# Substitutions in a nanobody against an archaeal response regulator

The target was a two-component system response regulator from unclassified Candidatus Altiarchaeales.

Target sequence (possibly a single domain): MVKILVIDDSLFERKAVLDILQNNGYRDVIEASEGNEGILKCGVENPDIVLLDLRMPGTDGLYVLDRIMEINPETKIIITSIIRDKKTIDDCIKRGACKYISKPISEKKLISAINDLLEGNI

Starting nanobody, numbered sequentially along the chain: QVQLVESGGGLVQPGGRLRLSCAASGFTGKPYLMQWYRQSPGTERELVAAILIDTGYTDYGDSVKGRFTISRDNAKTTVYLEMNSLKPEDTATYYCSAPFQGRDYWGRGTQVTVSS

Structure prediction before any mutation:
């Protein structure tokens, strides 16, 4: 069973993502509402896929990305963000993110990204 | 070679106190997450406490919240587990763990026995 961690400070965004995941058969989903919690849960729970909100109050999302990759570079990370500039996207990919999805999160794009990662396509 | 060495276990009466230490050495960098787990015979290992070395952020297993405190000494790459108000249920082998670069490093464990 695929374990997915959703790191986002917005309860509304997390609930929306959870609904998409559950409607598509992903039942092992854990949440974090801020970066430190997310990093800690990555090390404790060893999720297969991490959805990481790049912009969270008090925490640099790139710092969170780097810490997750230090814990386990095999972790599949999908960045979610309102930020859409190419420099930021490229930087996330260079740091080890597998995918980047601009908010608002489309069900189609999210599920396609997850399917690509589970089939080894990135 | 990476090593995690636990110490400070022993026999203590209910309501007693113990302080465990975990000395880490041989890492090619600094692990950002260090953890304490425990295991009783016939059970799975359970998380006791975890700390993020950079920020000092901590979390605890539900059964030890308010009684145990994890802390760190970054100068010596050492983490501690202060155990207060110990109960017979806390009897277990306590393991230090550090996930680092895709590997889970484990110490050999230290025994804590809480008995009258």
């Amino acid at each position: 069973m695929v374990k997915i961690l959703v790191i986002d400070d917005s309860l509304f965004e997390r609930k929306a993502v959870l609904d998409i995941l559950q409607n598509n058969g992903y039942r092992d989903v854990i949440e974090a509402s801020e970066g430190n919690e997310g990093i800690l849960k990555c090390g404790v729970e060893n999720p297969d896929i991490v959805l990481l909100d790049l912009r969270m109050p008090g925490t640099d999302g790139l710092y969170v990305l780097d810490r997750i990759m230090e814990i386990n570079p095999e972790t599949k990370i999908i960045i979610t963000s309102i930020i859409r500039d190419k420099k930021t996207i490229d930087d996330c990919i260079k740091r080890g993110a597998c995918k980047y999805i601009s908010k608002p999160i489309s069900e189609k794009k999210l599920i396609s990204a997850i399917n690509d990662l589970l089939e080894g396509n990135i | 070679q990476v090593q995690l060495v636990e110490s400070g276990g022993g026999l203590v009466q209910p309501g007693g106190r113990l302080r465990l230490s975990c000395a880490a050495s041989g890492f090619t960098g600094k692990p950002y997450l260090m953890q304490w787990y425990r295991q009783s015979p016939g059970t799975e290992r359970e998380l006791v406490a975890a700390i993020l070395i950079d920020t000092g952020y901590t979390d605890y297993g539900d059964s030890v919240k308010g009684r145990f405190t994890i802390s760190r000494d970054n100068a010596k790459t050492t983490v501690y587990l202060e155990m207060n108000s110990l109960k017979p249920e806390d009897t277990a082998t306590y393991y230090c763990s550090a996930p680092f670069q895709g590997r889970d490093y484990w110490g050999r464990g230290t025994q804590v026995t809480v008995s009258s």

All structures and all effects on binding were computed rather than measured.

## 1. L33->Q

Binder L33, in CDR1, packed against target G43. The predicted interaction of the L33->Q variant gained strength over the starting design, and the variant became the current lead. Q33 lay against target L40 and hydrogen-bonded to its backbone, while binder P99 lost contact with target I71. The gain probably came from the new hydrogen bond, which a leucine side chain cannot make.

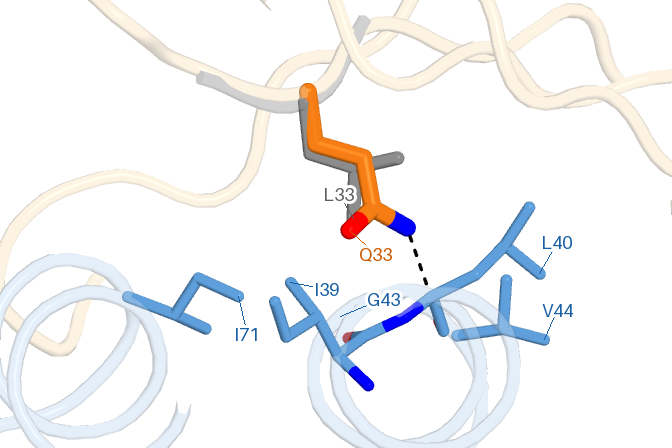
L33->Q near target L40 and G43, with the old side chain gray, the new one orange and target residues blue. In every panel, a dashed line is a polar contact in that particular model; the text counts only contacts that most of the models share.

## 2. Y32->Q/L52->E/F100->V

Binder Y32 (CDR1) rested on target R67 and E70, L52 (CDR2) on target N36, I39 and L40, and F100 (CDR3) grazed target E70 and I71. Compared with the current lead, the substitutions were predicted to reduce affinity sharply and were dropped. Q32 added a hydrogen bond to target E70, and V100 grazed only I71. E52 formed a salt bridge with target R67 but left N36 and L40, and binder D54 lost its hydrogen bond to target Y63. The new polar contacts may not have repaid the lost packing, although no substitution was isolated.

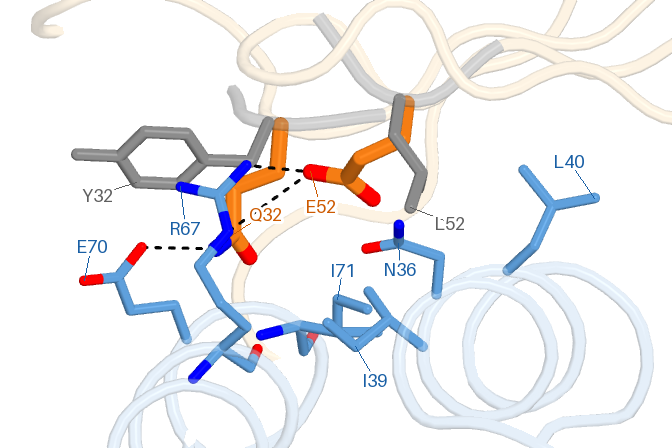
L52->E and Y32->Q with target N36, I39, L40, R67 and E70.

## 3. Y57->A/P99->Y/F100->K

Binder Y57 (CDR2) covered target N36, E37 and L40; in CDR3, P99 sat on target G43 and F100 brushed target E70 and I71. The substitutions made for a far worse predicted binder than the current lead and were discarded. The variant could not be placed reliably on the target, leaving its contacts unknown. Removing the ring at 57 and adding bulk at 99 were both plausible causes.

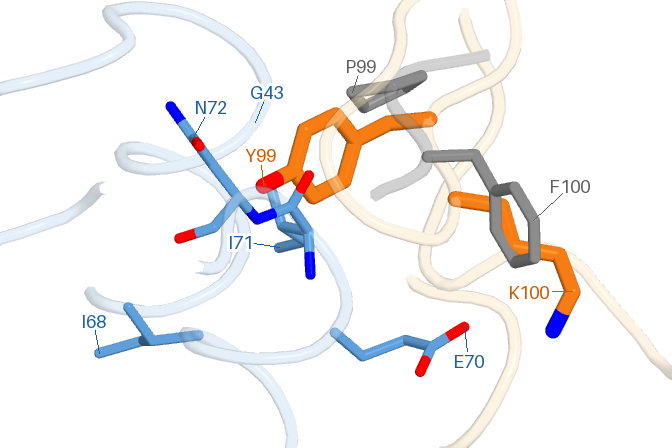
P99->Y and F100->K laid onto the earlier design's pose, near target G43, E70 and I71.

## 4. D104->E

Binder D104, in CDR3, had no consistent contact with the target. The modelled interaction of the D104->E variant kept about the strength of the current lead, which was retained. E104 just reached target G43, and binder Q33 also settled against that residue. The longer acidic side chain apparently added too little contact to matter.

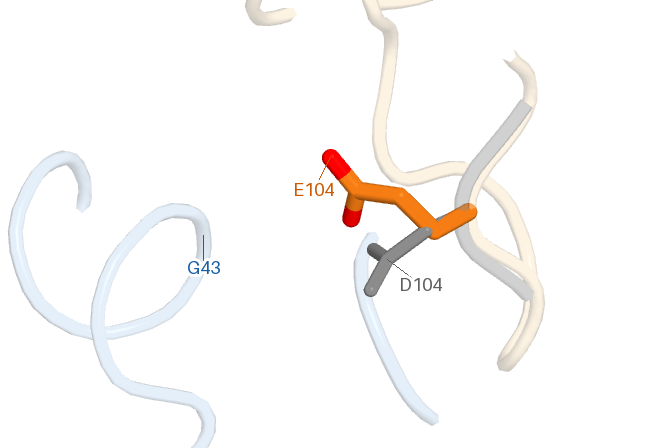
D104->E with target G43.

## 5. A50->P/T55->I/Y57->Q

In the binder's CDR2, A50 contacted target L40, T55 target N36, and Y57 target N36, E37 and L40. Relative to the current lead, the combination was predicted to reduce affinity and was not kept. P50 packed against target L40 and V44, and I55 stayed on N36. Q57 hydrogen-bonded to target E34 and N36 but no longer covered E37 or L40, and binder D59 also left L40. Reduced cover of this hydrophobic residue was a possible cause, though the individual effects were not separable.

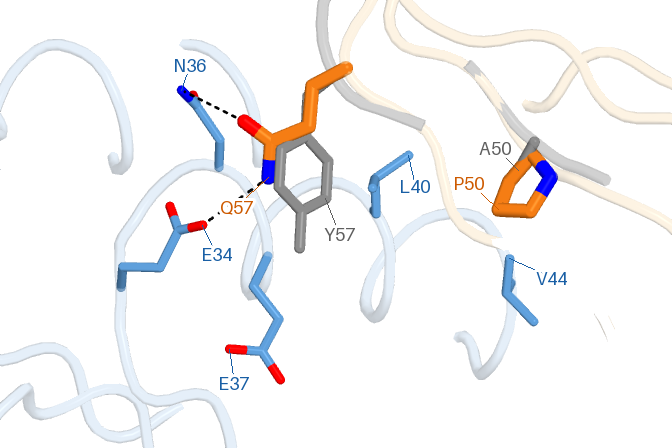
Y57->Q and A50->P with target E34, N36, E37, L40 and V44.

## 6. Y57->V/D59->F/P99->R

Binder Y57 lay across target N36, E37 and L40, D59 (CDR2) against target L40, and P99 against target G43. Replacing them made for a much poorer predicted binder, so the current lead stood. No dependable binding geometry emerged, and contacts therefore could not explain the loss.

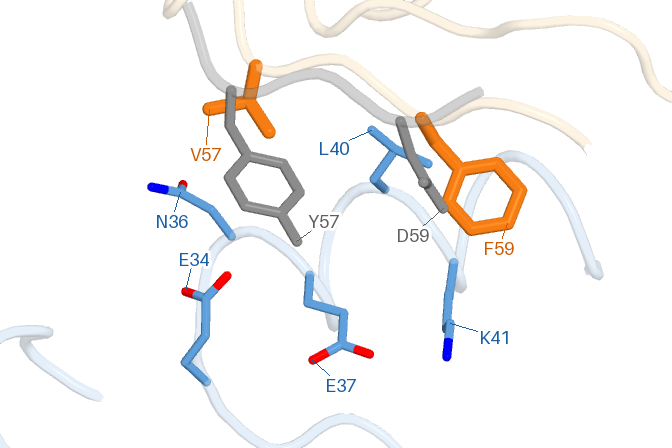
Y57->V and D59->F with target N36, E37, L40 and K41.

## 7. Q101->R

Binder Q101, in CDR3, formed backbone-to-backbone hydrogen bonds with target E70 and I71. The computed interaction of the Q101->R variant roughly matched that of the current lead, which stayed in place. R101 preserved those bonds and added a salt bridge to target E70. Surface salt bridges compete with water, which may explain the lack of a clear gain.

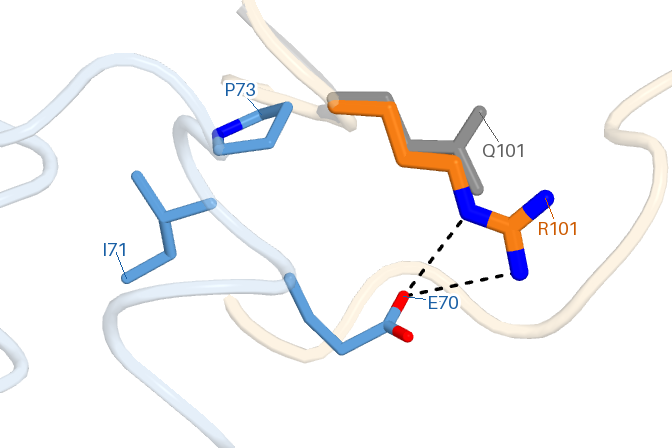
Q101->R with target E70, I71 and P73.

## 8. D54->F/Y57->N/Q101->L

Binder D54 (CDR2) hydrogen-bonded to target Y63, Y57 covered target N36, E37 and L40, and Q101 paired with the target backbone at E70 and I71. Compared with the current lead, the variant was predicted to lose much affinity and was rejected. F54 found no stable partner, N57 engaged only target N36, and binder A50 and D59 came away from target L40. L101 kept the backbone bonds, suggesting that the damage arose in CDR2.

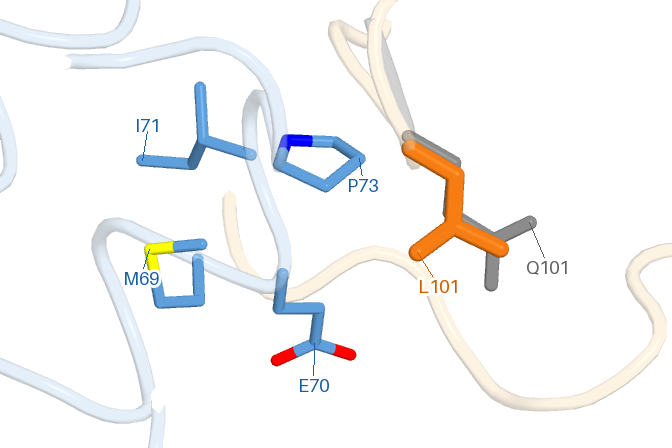
Q101->L with target M69, E70, I71 and P73.

## 9. G102->T

The backbone of binder G102, in CDR3, hydrogen-bonded to that of target I71. G102->T made for a far worse modelled binder than the current lead and was not adopted. T102 lost the bond and only skimmed target N72, P73 and E74; new packing by binder Q33 and P99 did not compensate. Glycine's small size or conformational freedom probably allowed the backbones to meet.

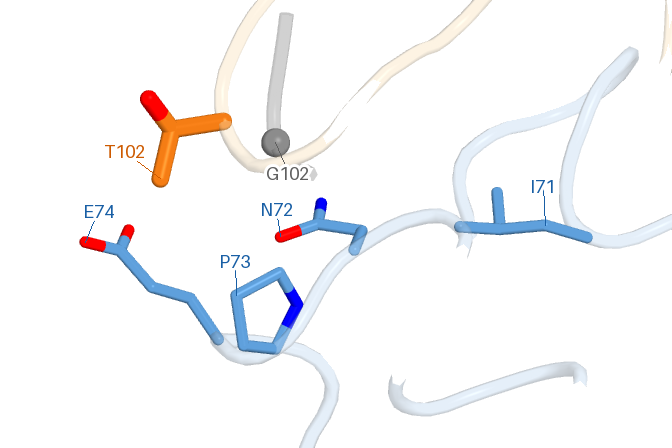
G102->T with target I71, N72, P73 and E74.

## 10. R103->K

Binder R103, in CDR3, made no persistent target contact. The R103->K variant held about the predicted strength of the current lead and did not replace it. K103 likewise stayed unengaged, consistent with a charge-conserving change outside the interface.

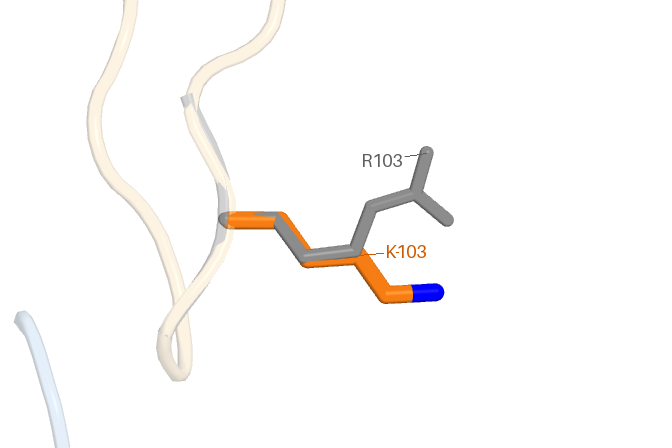
R103->K, with no target residue close enough to be drawn.

## 11. P99->Y

Binder P99 rested on target G43. P99->Y, compared with the current lead, was predicted to reduce affinity greatly and was discarded. Y99 hydrogen-bonded to the backbone of target G43 and packed against G43 and I71. However, binder Y32 lost target R67, binder D54 lost target Y63, and binder Q101 lost its backbone bond to target E70. A bulky residue in place of rigid proline probably shifted the surrounding loops.

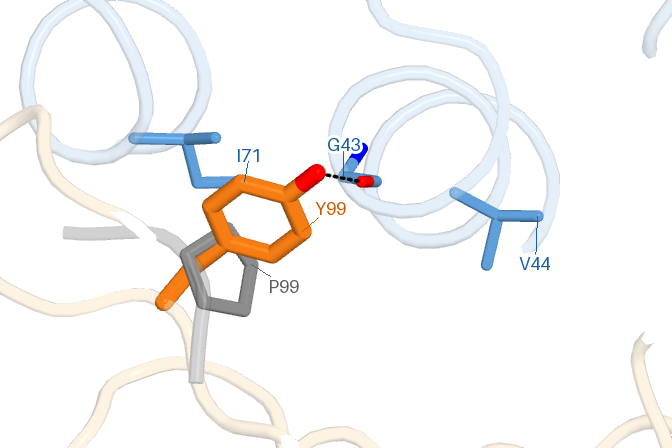
P99->Y with target G43, V44 and I71.

## 12. Y57->R

Binder Y57 spanned target N36, E37 and L40. Y57->R made for a much weaker predicted binder, leaving the current lead unchanged. R57 reached the same residues and formed a salt bridge with target E34, but binder A50 and D59 lost their packing against target L40. The aromatic ring seemed to support the fit around L40 in a way that a flexible, charged chain did not.

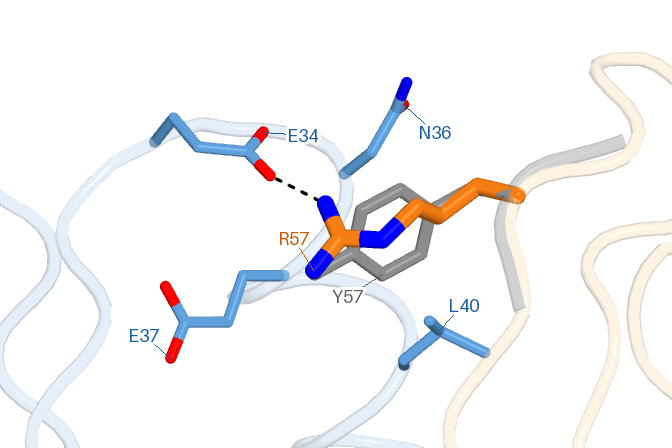
Y57->R with target E34, N36, E37 and L40.

## 13. P31->V/I53->L/Q101->R

Binder P31 (CDR1) and I53 (CDR2) had no lasting target contacts, while Q101 bonded to the backbone of target E70 and I71. The variant's predicted interaction gained strength over the current lead, and all three substitutions were carried forward. V31 and L53 remained unengaged, and R101 added its salt bridge to target E70. Binder P99 regained target I71, and binder D104 hydrogen-bonded to target N46. Because Q101->R alone had been neutral, V31 or L53 may have adjusted the loops, independently or together with R101.

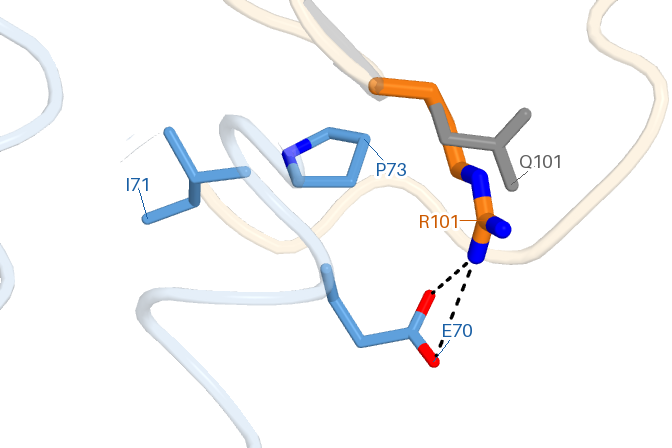
Q101->R beside target E70, I71 and P73.

## 14. L52->Q/D54->I/R101->I

Binder L52 packed against target N36, I39 and L40. D54 bonded to target Y63 and now also formed a salt bridge with target R67, while R101 held target E70 and I71. Against the current lead, the substitutions were predicted to reduce affinity steeply and were dropped. Q52 bonded to the backbone of target N36 but left L40, I54 merely brushed target Y63, and I101 met target P73 but lost its bonds to E70. Any of the lost contacts could have contributed.

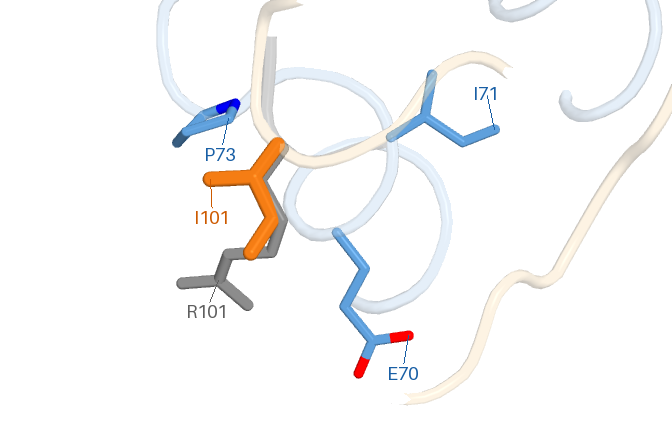
R101->I with target E70, I71 and P73.

## 15. R101->H

Binder R101 combined backbone bonds to target E70 and I71 with a salt bridge to E70. R101->H made for an essentially unchanged predicted binder, and the current lead was kept. H101 preserved the backbone bonds and replaced the salt bridge with a hydrogen bond, suggesting that the charge pair was dispensable.

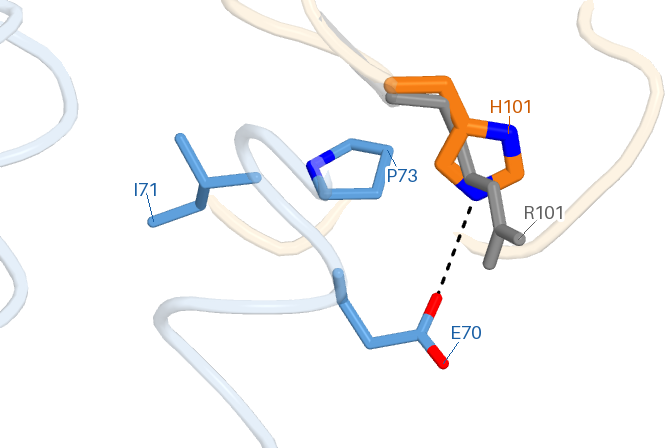
R101->H with target E70, I71 and P73.

## 16. T55->N

Binder T55 leaned on target N36. The modelled interaction of the T55->N variant kept roughly the strength of the current lead, and T55 was retained. N55 hydrogen-bonded to target N36 instead of packing against it, apparently an even exchange between small polar residues.

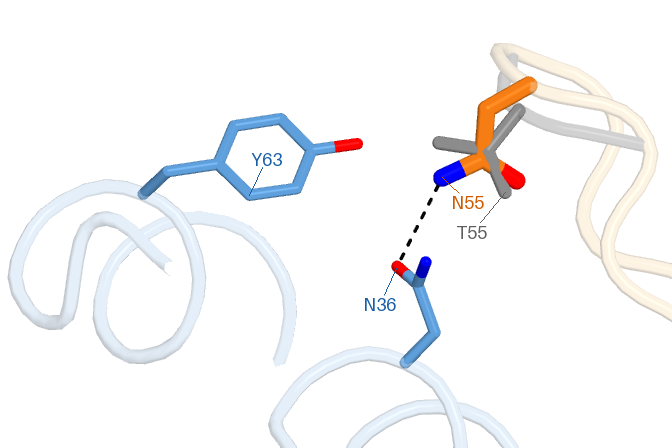
T55->N with target N36 and Y63.

## 17. R101->G

Binder R101 engaged target E70 through its side chain, and both E70 and I71 through its backbone. R101->G was predicted to preserve affinity relative to the current lead, which remained. G101 lost the salt bridge but kept the backbone bonds, implying that this position contributed chiefly through its main chain.

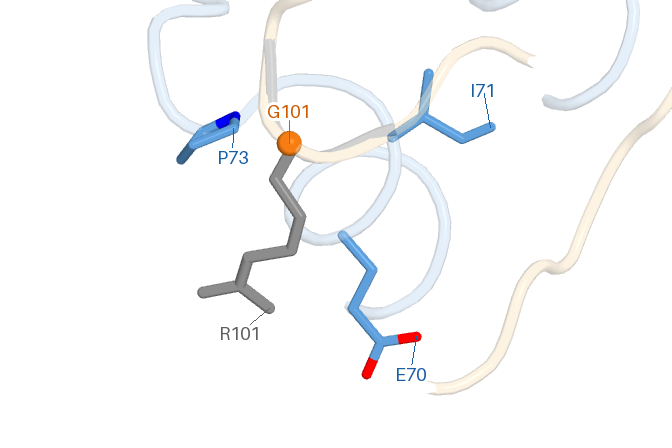
R101->G with target E70, I71 and P73.

## 18. F100->Y

Binder F100 lightly touched target E70 and I71. F100->Y made for a predicted binder comparable to the current lead and was not taken up. Y100 made the same glancing contacts, so its hydroxyl probably added little. Binder D104 lost its hydrogen bond to target N46 without evident cost.

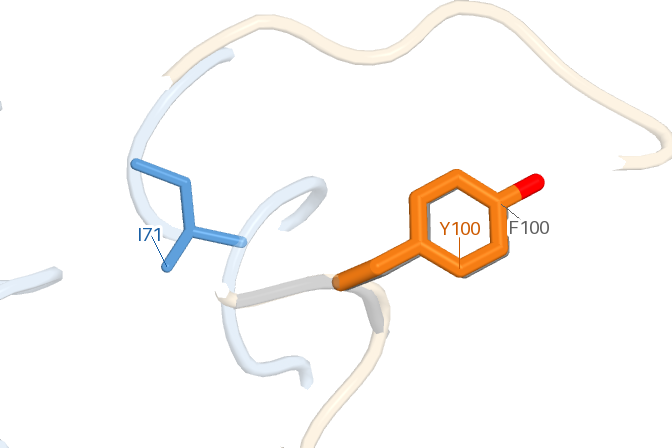
F100->Y with target I71.

## Final design and target preferences

The best design was variant 13, which carried P31->V/L33->Q/I53->L/Q101->R relative to the start. It was predicted to bind far better than the starting nanobody, and its interface was modelled with confidence.

Final sequence: QVQLVESGGGLVQPGGRLRLSCAASGFTGKVYQMQWYRQSPGTERELVAAILLDTGYTDYGDSVKGRFTISRDNAKTTVYLEMNSLKPEDTATYYCSAPFRGRDYWGRGTQVTVSS

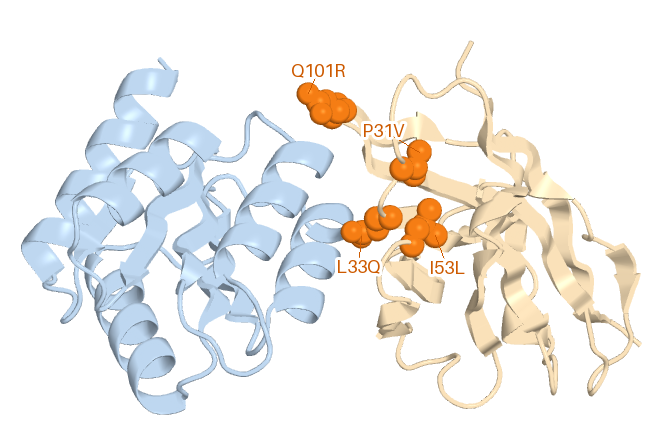
The final complex, with the target pale blue, the binder pale orange and side chains that differ from the start as orange spheres.

The predictions favored close packing around target L40 by binder A50, L52, Y57 and D59, with Q35 and L47 against nearby target V44. Glutamine at binder position 33, bonding to the backbone of target L40, was the only substitution that helped on its own. Tyrosine was preferred at binder position 57, where every variant with a replacement fared worse. A hydrophobic L52, and an acidic D54 facing target Y63 and R67, also appeared favorable, although both were changed only in combinations.

In CDR3, the predictions favored backbone pairing with target E70 and I71, supported by proline at 99 and glycine at 102. Binder position 101 accepted arginine, glutamine, histidine or glycine, and positions 55, 100, 103 and 104 tolerated conservative changes. V31 and L53 were worth retaining, though any benefit seemed indirect. The predictions argued against bulk at 99 or 102, and against gaining a salt bridge or hydrogen bond at the expense of packing around target L40.